Mutating an antibody Fv against glycine cleavage system H protein

This site mixes acidic side chains with lysines, small hydrophobic patches and exposed backbone, so a binder has to cover greasy surface without stranding polar groups. The target is glycine cleavage system H protein from Hyalella azteca. All structures and outcomes here are computed predictions rather than measurements, and real binding may differ.

Target: GRKFSDKHEWVEVSGSSGKIGITNYAQDALGDIVYAQLPELDSEFSQGDECGALESVKAASELYCPVSGRVTEVNSAAEDQPSLINKSCYDEGWLFKVELTKPEELDGLMDETAYKNFVRSLTDS

Starting Fv: VH: EVHLVESGGALVKPGGSLKLSCAASGFTFSKGLSSWVRQTPDKRLEWVATINPAGNPTYYPDSVKGQFTISRDNAKNTLYLQMSSLKSEDTAMYYCSIRLRLSLYYWGQGTSVTVSS VL: DVLMTQTPLSLPVSLGDQASISCKSSQSLLSFLGTNYLEWYLQKPGQSPKLLVYKGSNLFSGVPDRFSGSGSGTDFTLKISRVEAEDLGTYYCFQSLYINGAFGGGTKLEIK

Predicted structure:
Amino acid sequence: GRKFSDKHEWVEVSGSSGKIGITNYAQDALGDIVYAQLPELDSEFSQGDECGALESVKAASELYCPVSGRVTEVNSAAEDQPSLINKSCYDEGWLFKVELTKPEELDGLMDETAYKNFVRSLTDS
Amino acid sequence: EVHLVESGGALVKPGGSLKLSCAASGFTFSKGLSSWVRQTPDKRLEWVATINPAGNPTYYPDSVKGQFTISRDNAKNTLYLQMSSLKSEDTAMYYCSIRLRLSLYYWGQGTSVTVSS
Amino acid sequence: DVLMTQTPLSLPVSLGDQASISCKSSQSLLSFLGTNYLEWYLQKPGQSPKLLVYKGSNLFSGVPDRFSGSGSGTDFTLKISRVEAEDLGTYYCFQSLYINGAFGGGTKLEIK
């Protein structure tokens, strides 16, 4: 299953590779995304590093890399047509992939149940 | 290092047209969100156009919508501003600006446009 | 459009004084992640504007630590703890949350 950060990003692991995107909560909070600035290939990030940005006409947010890794793939479909992120944030609207450099960091991320509870706490406050 | 050089500023008569250029180097131009900002003689700064890296969409404030057209040629690393129906209030120093990360803008040195009879 | 209001418009100081500049926006500049998208720029005579502070309180590389930014949402402040001659010029706030950015009207810091 996916792991989630408190910055509303998800990681889906396959072997030593992690696919990264934003959650439905984040895409809804942004609204219709018109610009996606995704990280460059071969960039290296530590967990929590700023690695990109998403913008709508009414809002902006940085992306914070949820795990340490080196960027191996960038979803050009999401760069070319950012509305894909709104339409399919868990599937076709993925953002980039990393080669994990500290896979133990996954243990500190939320599972789906914990993330749902986290989101509930934000909306109930 | 990011380097931006504006050109094309001139003295023009009211109702005239002018096309400004901005030559970019030292970064991947095709990845940057690009803008034009003007500074009027009273020192006020006004954003006047933004263009996404792919060339669309474009964004304008109401004050210049329909009058200014921003465009880019990524093969030439050049940003353009086409201005038409120029008025005296369009007199300003025009700056090219590039954003590579949110909140982090780089600026050129500007090109001067004067609209006068 | 987001309206950005700076006060004062002119701020005469003696060298070594503390200076404080206010910027208020007509709309909150706080993102859903709690980041404030407010920048401060300094324009010295004959130069283009130069970034001092981004995201409300972060000093840009090379900016002396006598500068500090604070505030959140709609109310922001730039402080200079001890004004030096190189700090003279015009200060602008800028909102970067909306893709259609907006500047404040400027504050001229000058010797009295």
């Amino acid at each position: 299953g996916r792991k989630f950060s408190d910055k509303h990003e998800w990681v889906e692991v396959s072997g030593s590779s992690g696919k990264i995107g934003i959650t439905n909560y984040a895409q809804d909070a942004l609204g219709d995304i018109v610009y996606a600035q995704l990280p460059e290939l071969d960039s290296e990030f530590s967990q929590g590093d700023e690695c990109g940005a998403l913008e709508s006409v009414k809002a902006a947010s940085e992306l914070y890399c949820p795990v340490s890794g080196r960027v191996t793939e960038v979803n050009s479909a999401a760069e070319d047509q950012p509305s894909l992120i709104n339409k399919s944030c868990y599937d076709e609207g993925w953002l980039f992939k990393v080669e994990l450099t500290k896979p133990e960091e996954l243990d500190g991320l939320m599972d789906e149940t914990a993330y749902k509870n986290f989101v509930r706490s934000l909306t109930d406050s | 290092e990011v380097h931006l050089v504006e050109s094309g500023g001139a003295l023009v008569k009211p109702g005239g047209s002018l096309k400004l250029s901005c030559a970019a180097s030292g970064f991947t131009f095709s990845k940057g969100l690009s803008s034009w900002v003007r500074q009027t003689p009273d020192k006020r700064l006004e954003w006047v156009a933004t263009i996404n890296p792919a060339g669309n969409p474009t964004y304008y404030p109401d004050s210049v919508k329909g009058q200014f057209t921003i465009s880019r040629d990524n093969a030439k690393n050049t940003l353009y501003l086409q201005m038409s129906s120029l008025k005296s209030e369009d007199t300003a120093m025009y700056y090219c600006s590039i954003r590579l990360r949110l909140s982090l803008y780089y600026w050129g040195q500007g090109t001067s446009v004067t609209v006068s009879s | 459009d987001v309206l950005m209001t700076q006060t004062p418009l002119s701020l005469p100081v003696s060298l070594g004084d503390q200076a404080s500049i206010s910027c208020k926006s007509s709309q909150s500049l706080l993102s859903f992640l709690g980041t404030n998208y407010l920048e401060w720029y300094l324009q010295k005579p004959g130069q283009s504007p130069k970034l001092l502070v981004y995201k409300g309180s972060n000093l840009f590389s090379g900016v002396p630590d006598r500068f500090s930014g604070s505030g959140s949402g709609t109310d922001f402040t730039l402080k200079i703890s001890r004004v030096e001659a190189e700090d003279l010029g015009t200060y602008y706030c800028f909102q970067s949350l909306y893709i259609n950015g907006a500047f404040g009207g400027g504050t001229k810091l000058e010797i009295k």

H: and L: mark the antibody's heavy and light chains, each numbered sequentially. Residues without a prefix belong to the target.

The first round, H:G32R + H:N52L + L:F32Y, scores above the start and becomes the current lead. In CDR-H2, H:Leu52 trades a hydrogen bond to the Val34 backbone for nonpolar contact with Val34 and Tyr35. In CDR-L1, L:Tyr32 keeps the phenylalanine's seat against His8, Ala26, Ala29, Leu30 and Ser61, while H:Arg32 only grazes the target. Any of these could account for the gain.

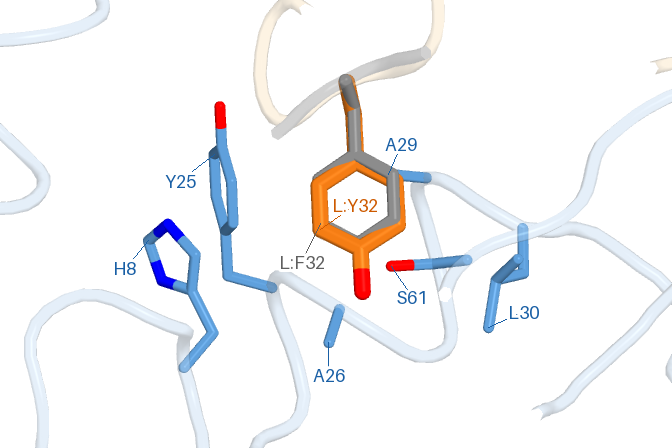
L:F32Y beside His8, Ala26, Ala29, Leu30 and Ser61, with the old side chain gray, the new one orange and target residues blue. Here and below, any dashes link polar atoms that lie close in one sampled model; a bond that most other predictions lack is treated as absent in the text.

H:T28R + H:L100F + L:L97D scores below the current lead. H:Arg28 gains a salt bridge to Glu40, but H:Phe100 loses the backbone hydrogen bond to Gln37. In CDR-L3, L:Asp97 hardly reaches Ala59 and Ala60, which leucine covered, and a carboxylate probably suits those methyl groups poorly.

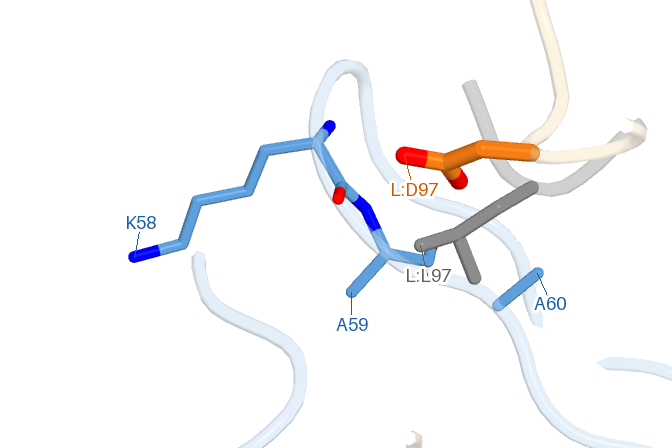
L:L97D near Lys58, Ala59 and Ala60.

With H:L52I + H:R99Y + L:L33V, the design falls below the current lead. The CDR-H3 salt bridge from H:Arg99 to Glu55 disappears, and tyrosine finds no lasting partner. H:Ile52 only brushes Val34 and Tyr35, and the shorter L:Val33 keeps Lys7 but gives up Tyr64.

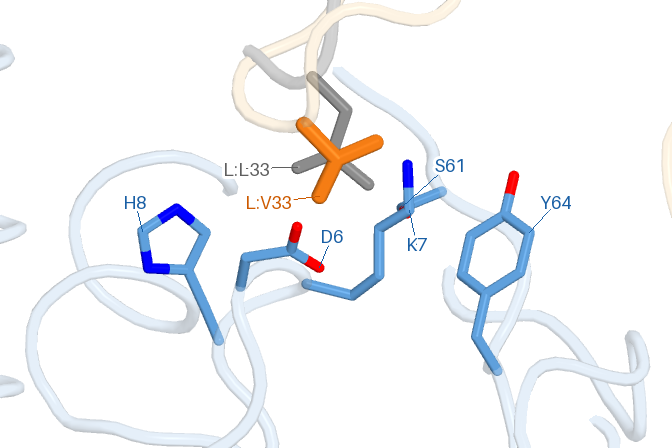
L:L33V with Lys7, His8 and Tyr64.

Next, H:R99Y + L:Y98L + L:I99F scores far below the current lead. L:Leu98 still meets Lys58, and L:Phe99 spreads across Val34, Glu55, Ser56 and Val57. That wider footprint apparently cannot offset losing the Glu55 salt bridge and the isoleucine's backbone hydrogen bond to Val57.

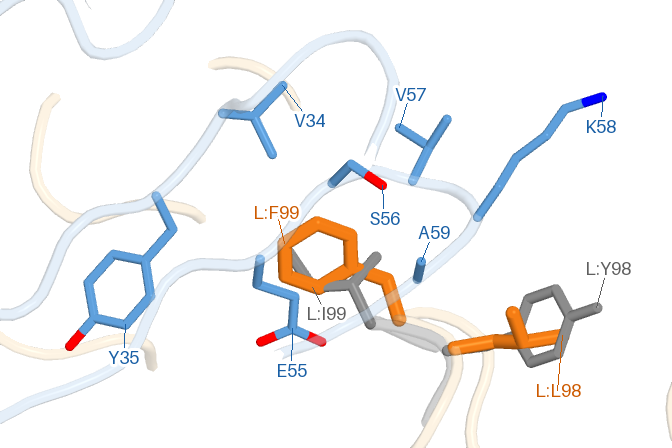
L:I99F + L:Y98L around Val34, Glu55, Val57 and Lys58.

L:Y98Q alone scores above the current lead and is carried forward. Glutamine lies against Lys58 just as tyrosine did. A flexible polar side chain may suit an exposed lysine better than a ring does, though the contacts show no clear gain.

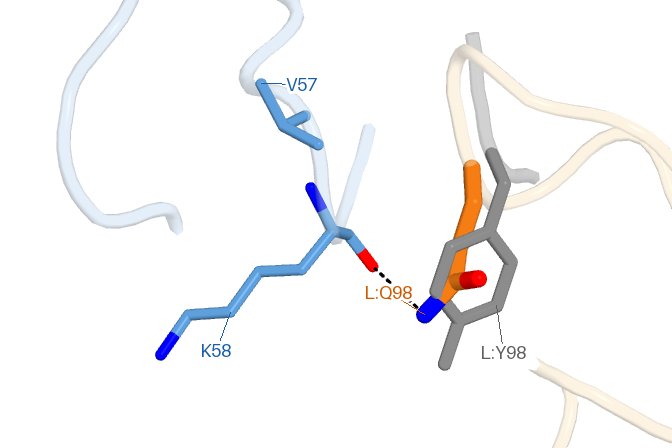
L:Y98Q next to Val57 and Lys58.

The combination H:R99N + L:Y37N + L:Q98W lands far below the current lead. Asparagine appears too short at both positions: H:Asn99 leaves Glu55 without its salt bridge, and L:Asn37 loses the tyrosine's contact with Ala60 and hydrogen bond to Glu62. L:Trp98 stays against Lys58.

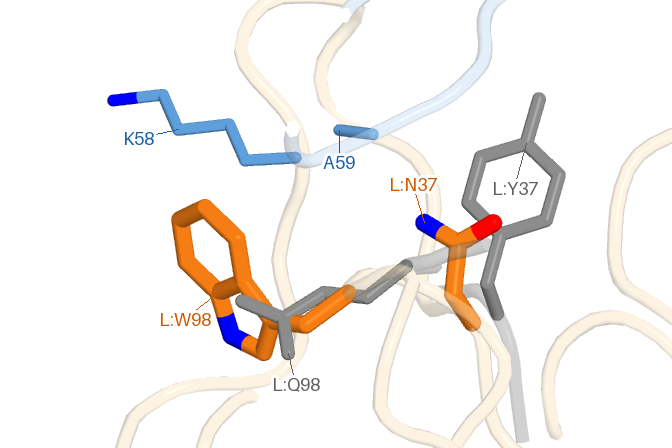
L:Q98W + L:Y37N with Lys58 and Ala59, the old binder overlaid on the new pose.

H:T58K + H:R99V + L:Y32I also scores far below the current lead. Neither H:Lys58 nor H:Val99 engages the target, so the Glu55 salt bridge is missing again. L:Ile32 retains much of the tyrosine's patch and adds a backbone hydrogen bond to Ala60, but lets go of His8.

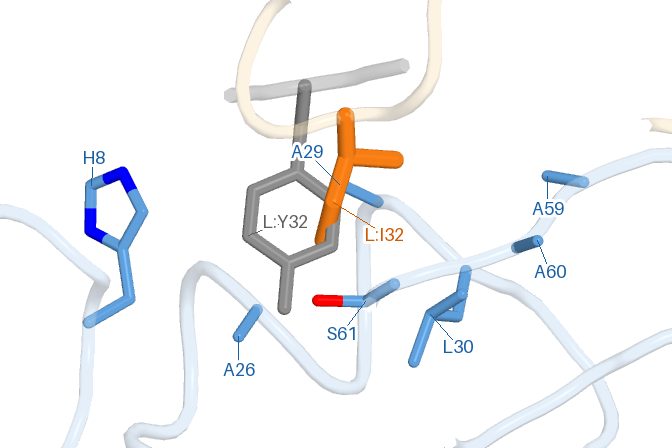
L:Y32I among His8, Ala26, Ala29, Leu30 and Ala60.

For H:R101Y + L:Y32I + L:L33K, the result is far below the current lead. L:Lys33 gains a salt bridge to Glu9 and hydrogen bonds to the Lys7 and Glu62 backbones. However, H:Tyr101 exchanges the Glu50 salt bridge for contacts around Gln37, and L:Ile32 holds only Ala26 and Ala29. The new polar bonds seem not to cover those losses.

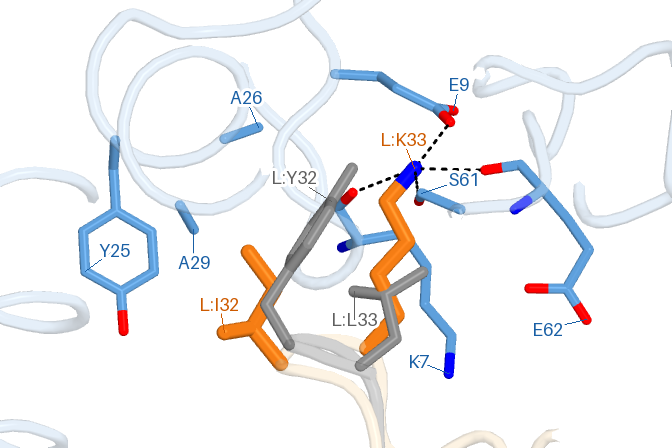
L:L33K + L:Y32I near Lys7, Glu9, Ala26, Ala29 and Glu62.

H:K31L + L:L97V + L:Q98Y scores below the current lead. H:Leu31 preserves the hydrogen bond to Tyr35, which comes from its backbone. L:Val97 still touches Ala59 but loses the backbone bond to Ala60. Restoring L:Tyr98 beside Lys58 undoes an earlier gain and probably contributes.

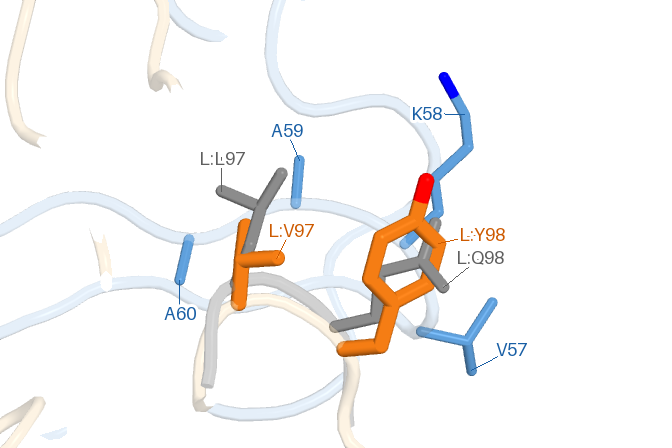
L:L97V + L:Q98Y along Lys58, Ala59 and Ala60.

The round with H:P53L + H:R101Y + L:L97F comes in below the current lead. H:Leu53 takes over the proline's contact with Tyr35, and L:Phe97 covers Ala59 and Ala60 with the backbone bond intact. The clearest loss is the Glu50 salt bridge, since H:Tyr101 merely rests against Gln37.

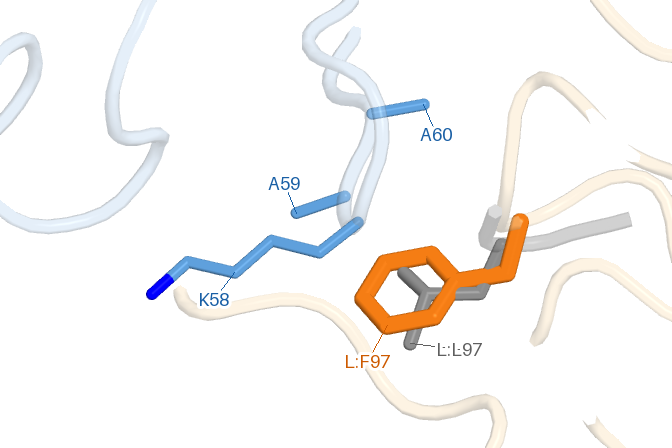
L:L97F beside Lys58, Ala59 and Ala60.

On its own, H:R99L scores below the current lead. Leucine cannot pair with Glu55, and its neighbours shift too: H:Leu100 loses its bond to Gln37, and H:Leu102 leaves Ser61 and Glu62. This isolated change suggests that the arginine both complements the acid and helps position CDR-H3.

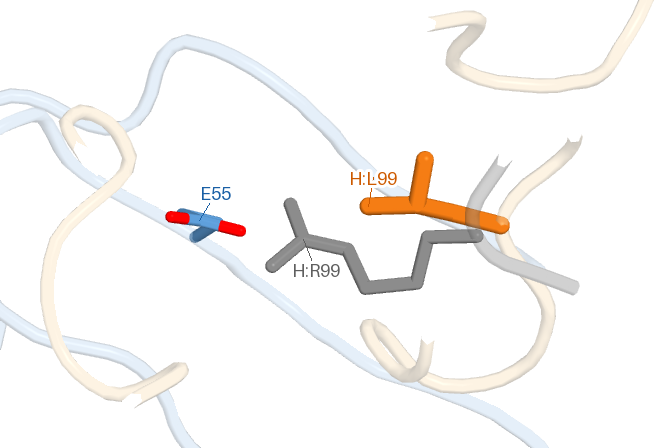
H:R99L opposite Glu55.

H:L52I + H:L102K + L:Y32G puts the design far below the current lead. H:Lys102 forms a salt bridge with Glu55 but gives up the leucine's contacts with Ala53 and Ser61. Glycine vacates the whole L:Tyr32 patch, L:Leu33 comes away from Lys7 and Tyr64, and H:Ile52 only skims Val34. Lost packing probably outweighs the added charge pair.

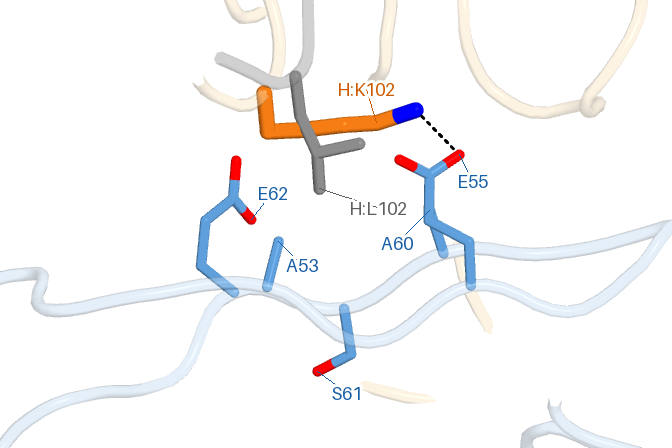
H:L102K over Ala53, Glu55, Ala60, Ser61 and Glu62.

H:L52F + H:L102S + L:Y32N likewise scores far below the current lead. H:Phe52 contacts Val34 and Tyr35, but H:Ser102 scarcely reaches the surface that leucine covered. L:Asn32 offers just a hydrogen bond to the Ala29 backbone in place of a broad ring contact, and the H:Arg99 salt bridge goes too. Small polar side chains seem unable to fill these patches.

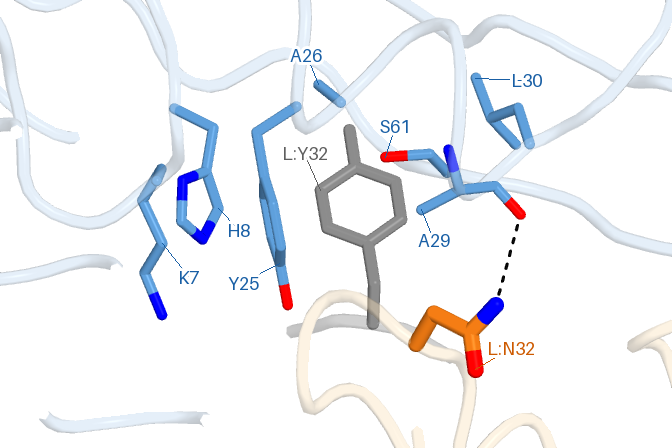
L:Y32N facing His8, Ala26, Ala29, Leu30 and Ser61.

L:S31N + L:L97Y + L:G101P scores above the current lead and replaces it. Where serine only grazed Ala60, L:Asn31 hydrogen bonds to the Ala60 backbone and to Ser61. L:Tyr97 covers Ala59 and Ala60, although without the leucine's backbone bond, and neighbouring L:Tyr32 gains Tyr25 and a hydrogen bond to Ser61. L:Pro101 stays off the target but might stiffen CDR-L3. The credit cannot be divided among them.

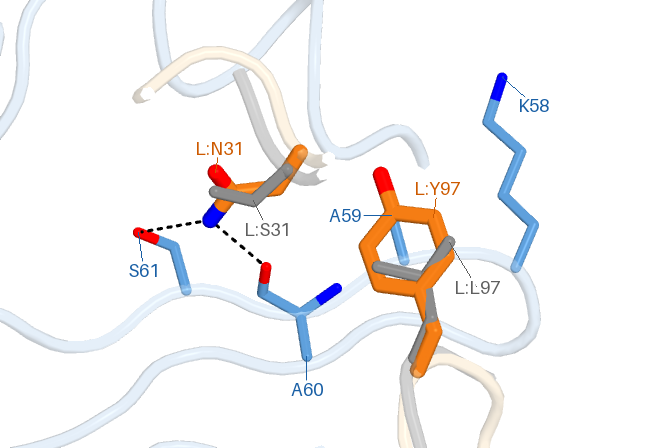
L:L97Y + L:S31N around Ala59, Ala60 and Ser61.

With H:R99E + L:Y32F + L:I99L, the design scores far below the current lead. H:Glu99 puts a negative charge beside Glu55, probably turning attraction into repulsion. L:Phe32 lacks the hydroxyl and loses both the Ser61 bond and the Tyr25 contact. L:Leu99 keeps the backbone bond to Val57 and widens its footprint.

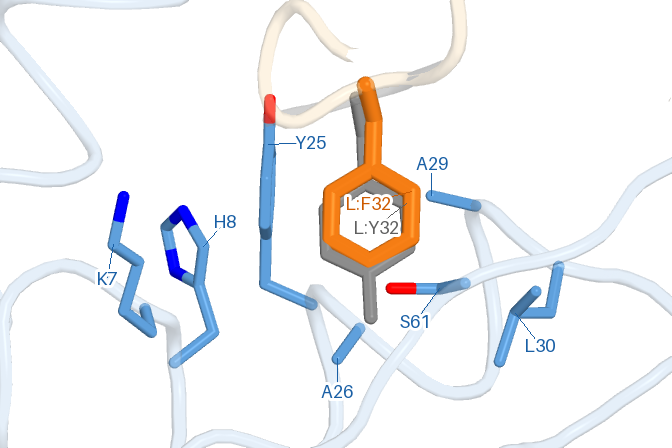
L:Y32F with His8, Tyr25, Leu30 and Ser61.

H:L102T + L:K55N + L:I99Y finishes below the current lead. The smaller H:Thr102 retains only Glu55 from the leucine's patch, and in CDR-L2, L:Asn55 drops the salt bridge to Glu62. L:Tyr99 keeps the Val57 bond and reaches Val34 and Glu55, apparently without making up the difference.

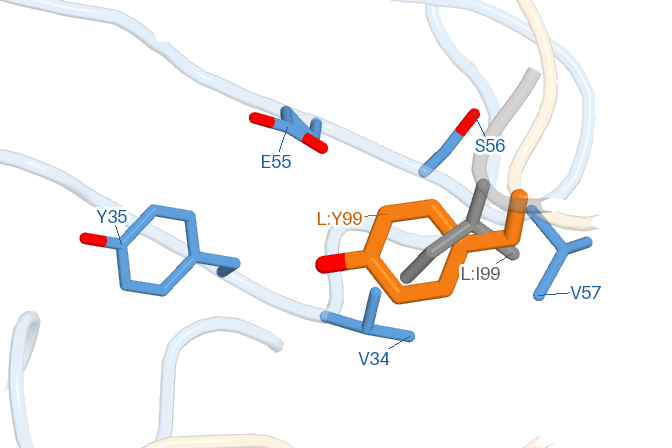
L:I99Y against Val34, Glu55 and Val57.

The best design overall carries H:G32R + H:N52L + L:S31N + L:F32Y + L:L97Y + L:Y98Q + L:G101P. It scores far above the start, and its interface is predicted with confidence.

Final Fv: VH: EVHLVESGGALVKPGGSLKLSCAASGFTFSKRLSSWVRQTPDKRLEWVATILPAGNPTYYPDSVKGQFTISRDNAKNTLYLQMSSLKSEDTAMYYCSIRLRLSLYYWGQGTSVTVSS VL: DVLMTQTPLSLPVSLGDQASISCKSSQSLLNYLGTNYLEWYLQKPGQSPKLLVYKGSNLFSGVPDRFSGSGSGTDFTLKISRVEAEDLGTYYCFQSYQINPAFGGGTKLEIK

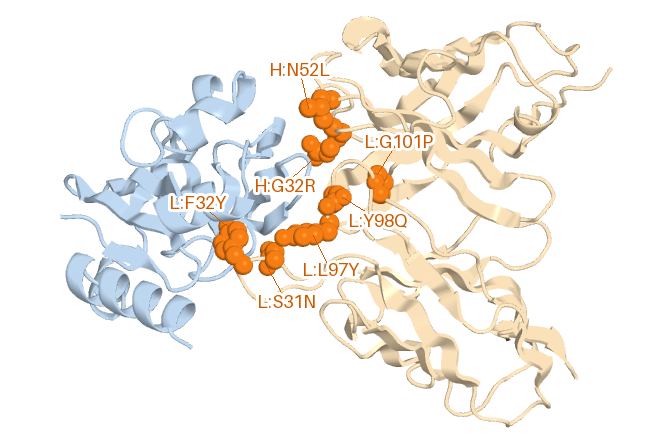
The final complex, with the target pale blue, the binder pale orange and side chains that differ from the start as orange spheres.

The predictions favor a binder that pairs the target's acids and covers the nonpolar surface beside them. Glu55 wants H:Arg99, the best-supported requirement, since every replacement scores lower, including one made alone. Glu62 is served by L:Lys55 and the hydroxyl of L:Tyr37. A leucine at H:102 suits the surface spanning Ala53, Glu55 and Ala60 to Glu62, and an aromatic ring at L:32, preferably tyrosine, suits the patch formed by His8, Tyr25, Ala26, Ala29 and Leu30.

Along the Val57 to Ser61 stretch, the favored set is L:Ile99 with its backbone bond, glutamine rather than tyrosine at L:98, L:Tyr97 over the alanines and L:Asn31 for hydrogen bonding. Most of these preferences come from combined mutations and remain tentative. The predictions argue against an acid facing Glu55, small or polar replacements at H:102 and L:32, and extra salt bridges or bulk gained at the expense of existing packing and backbone hydrogen bonds.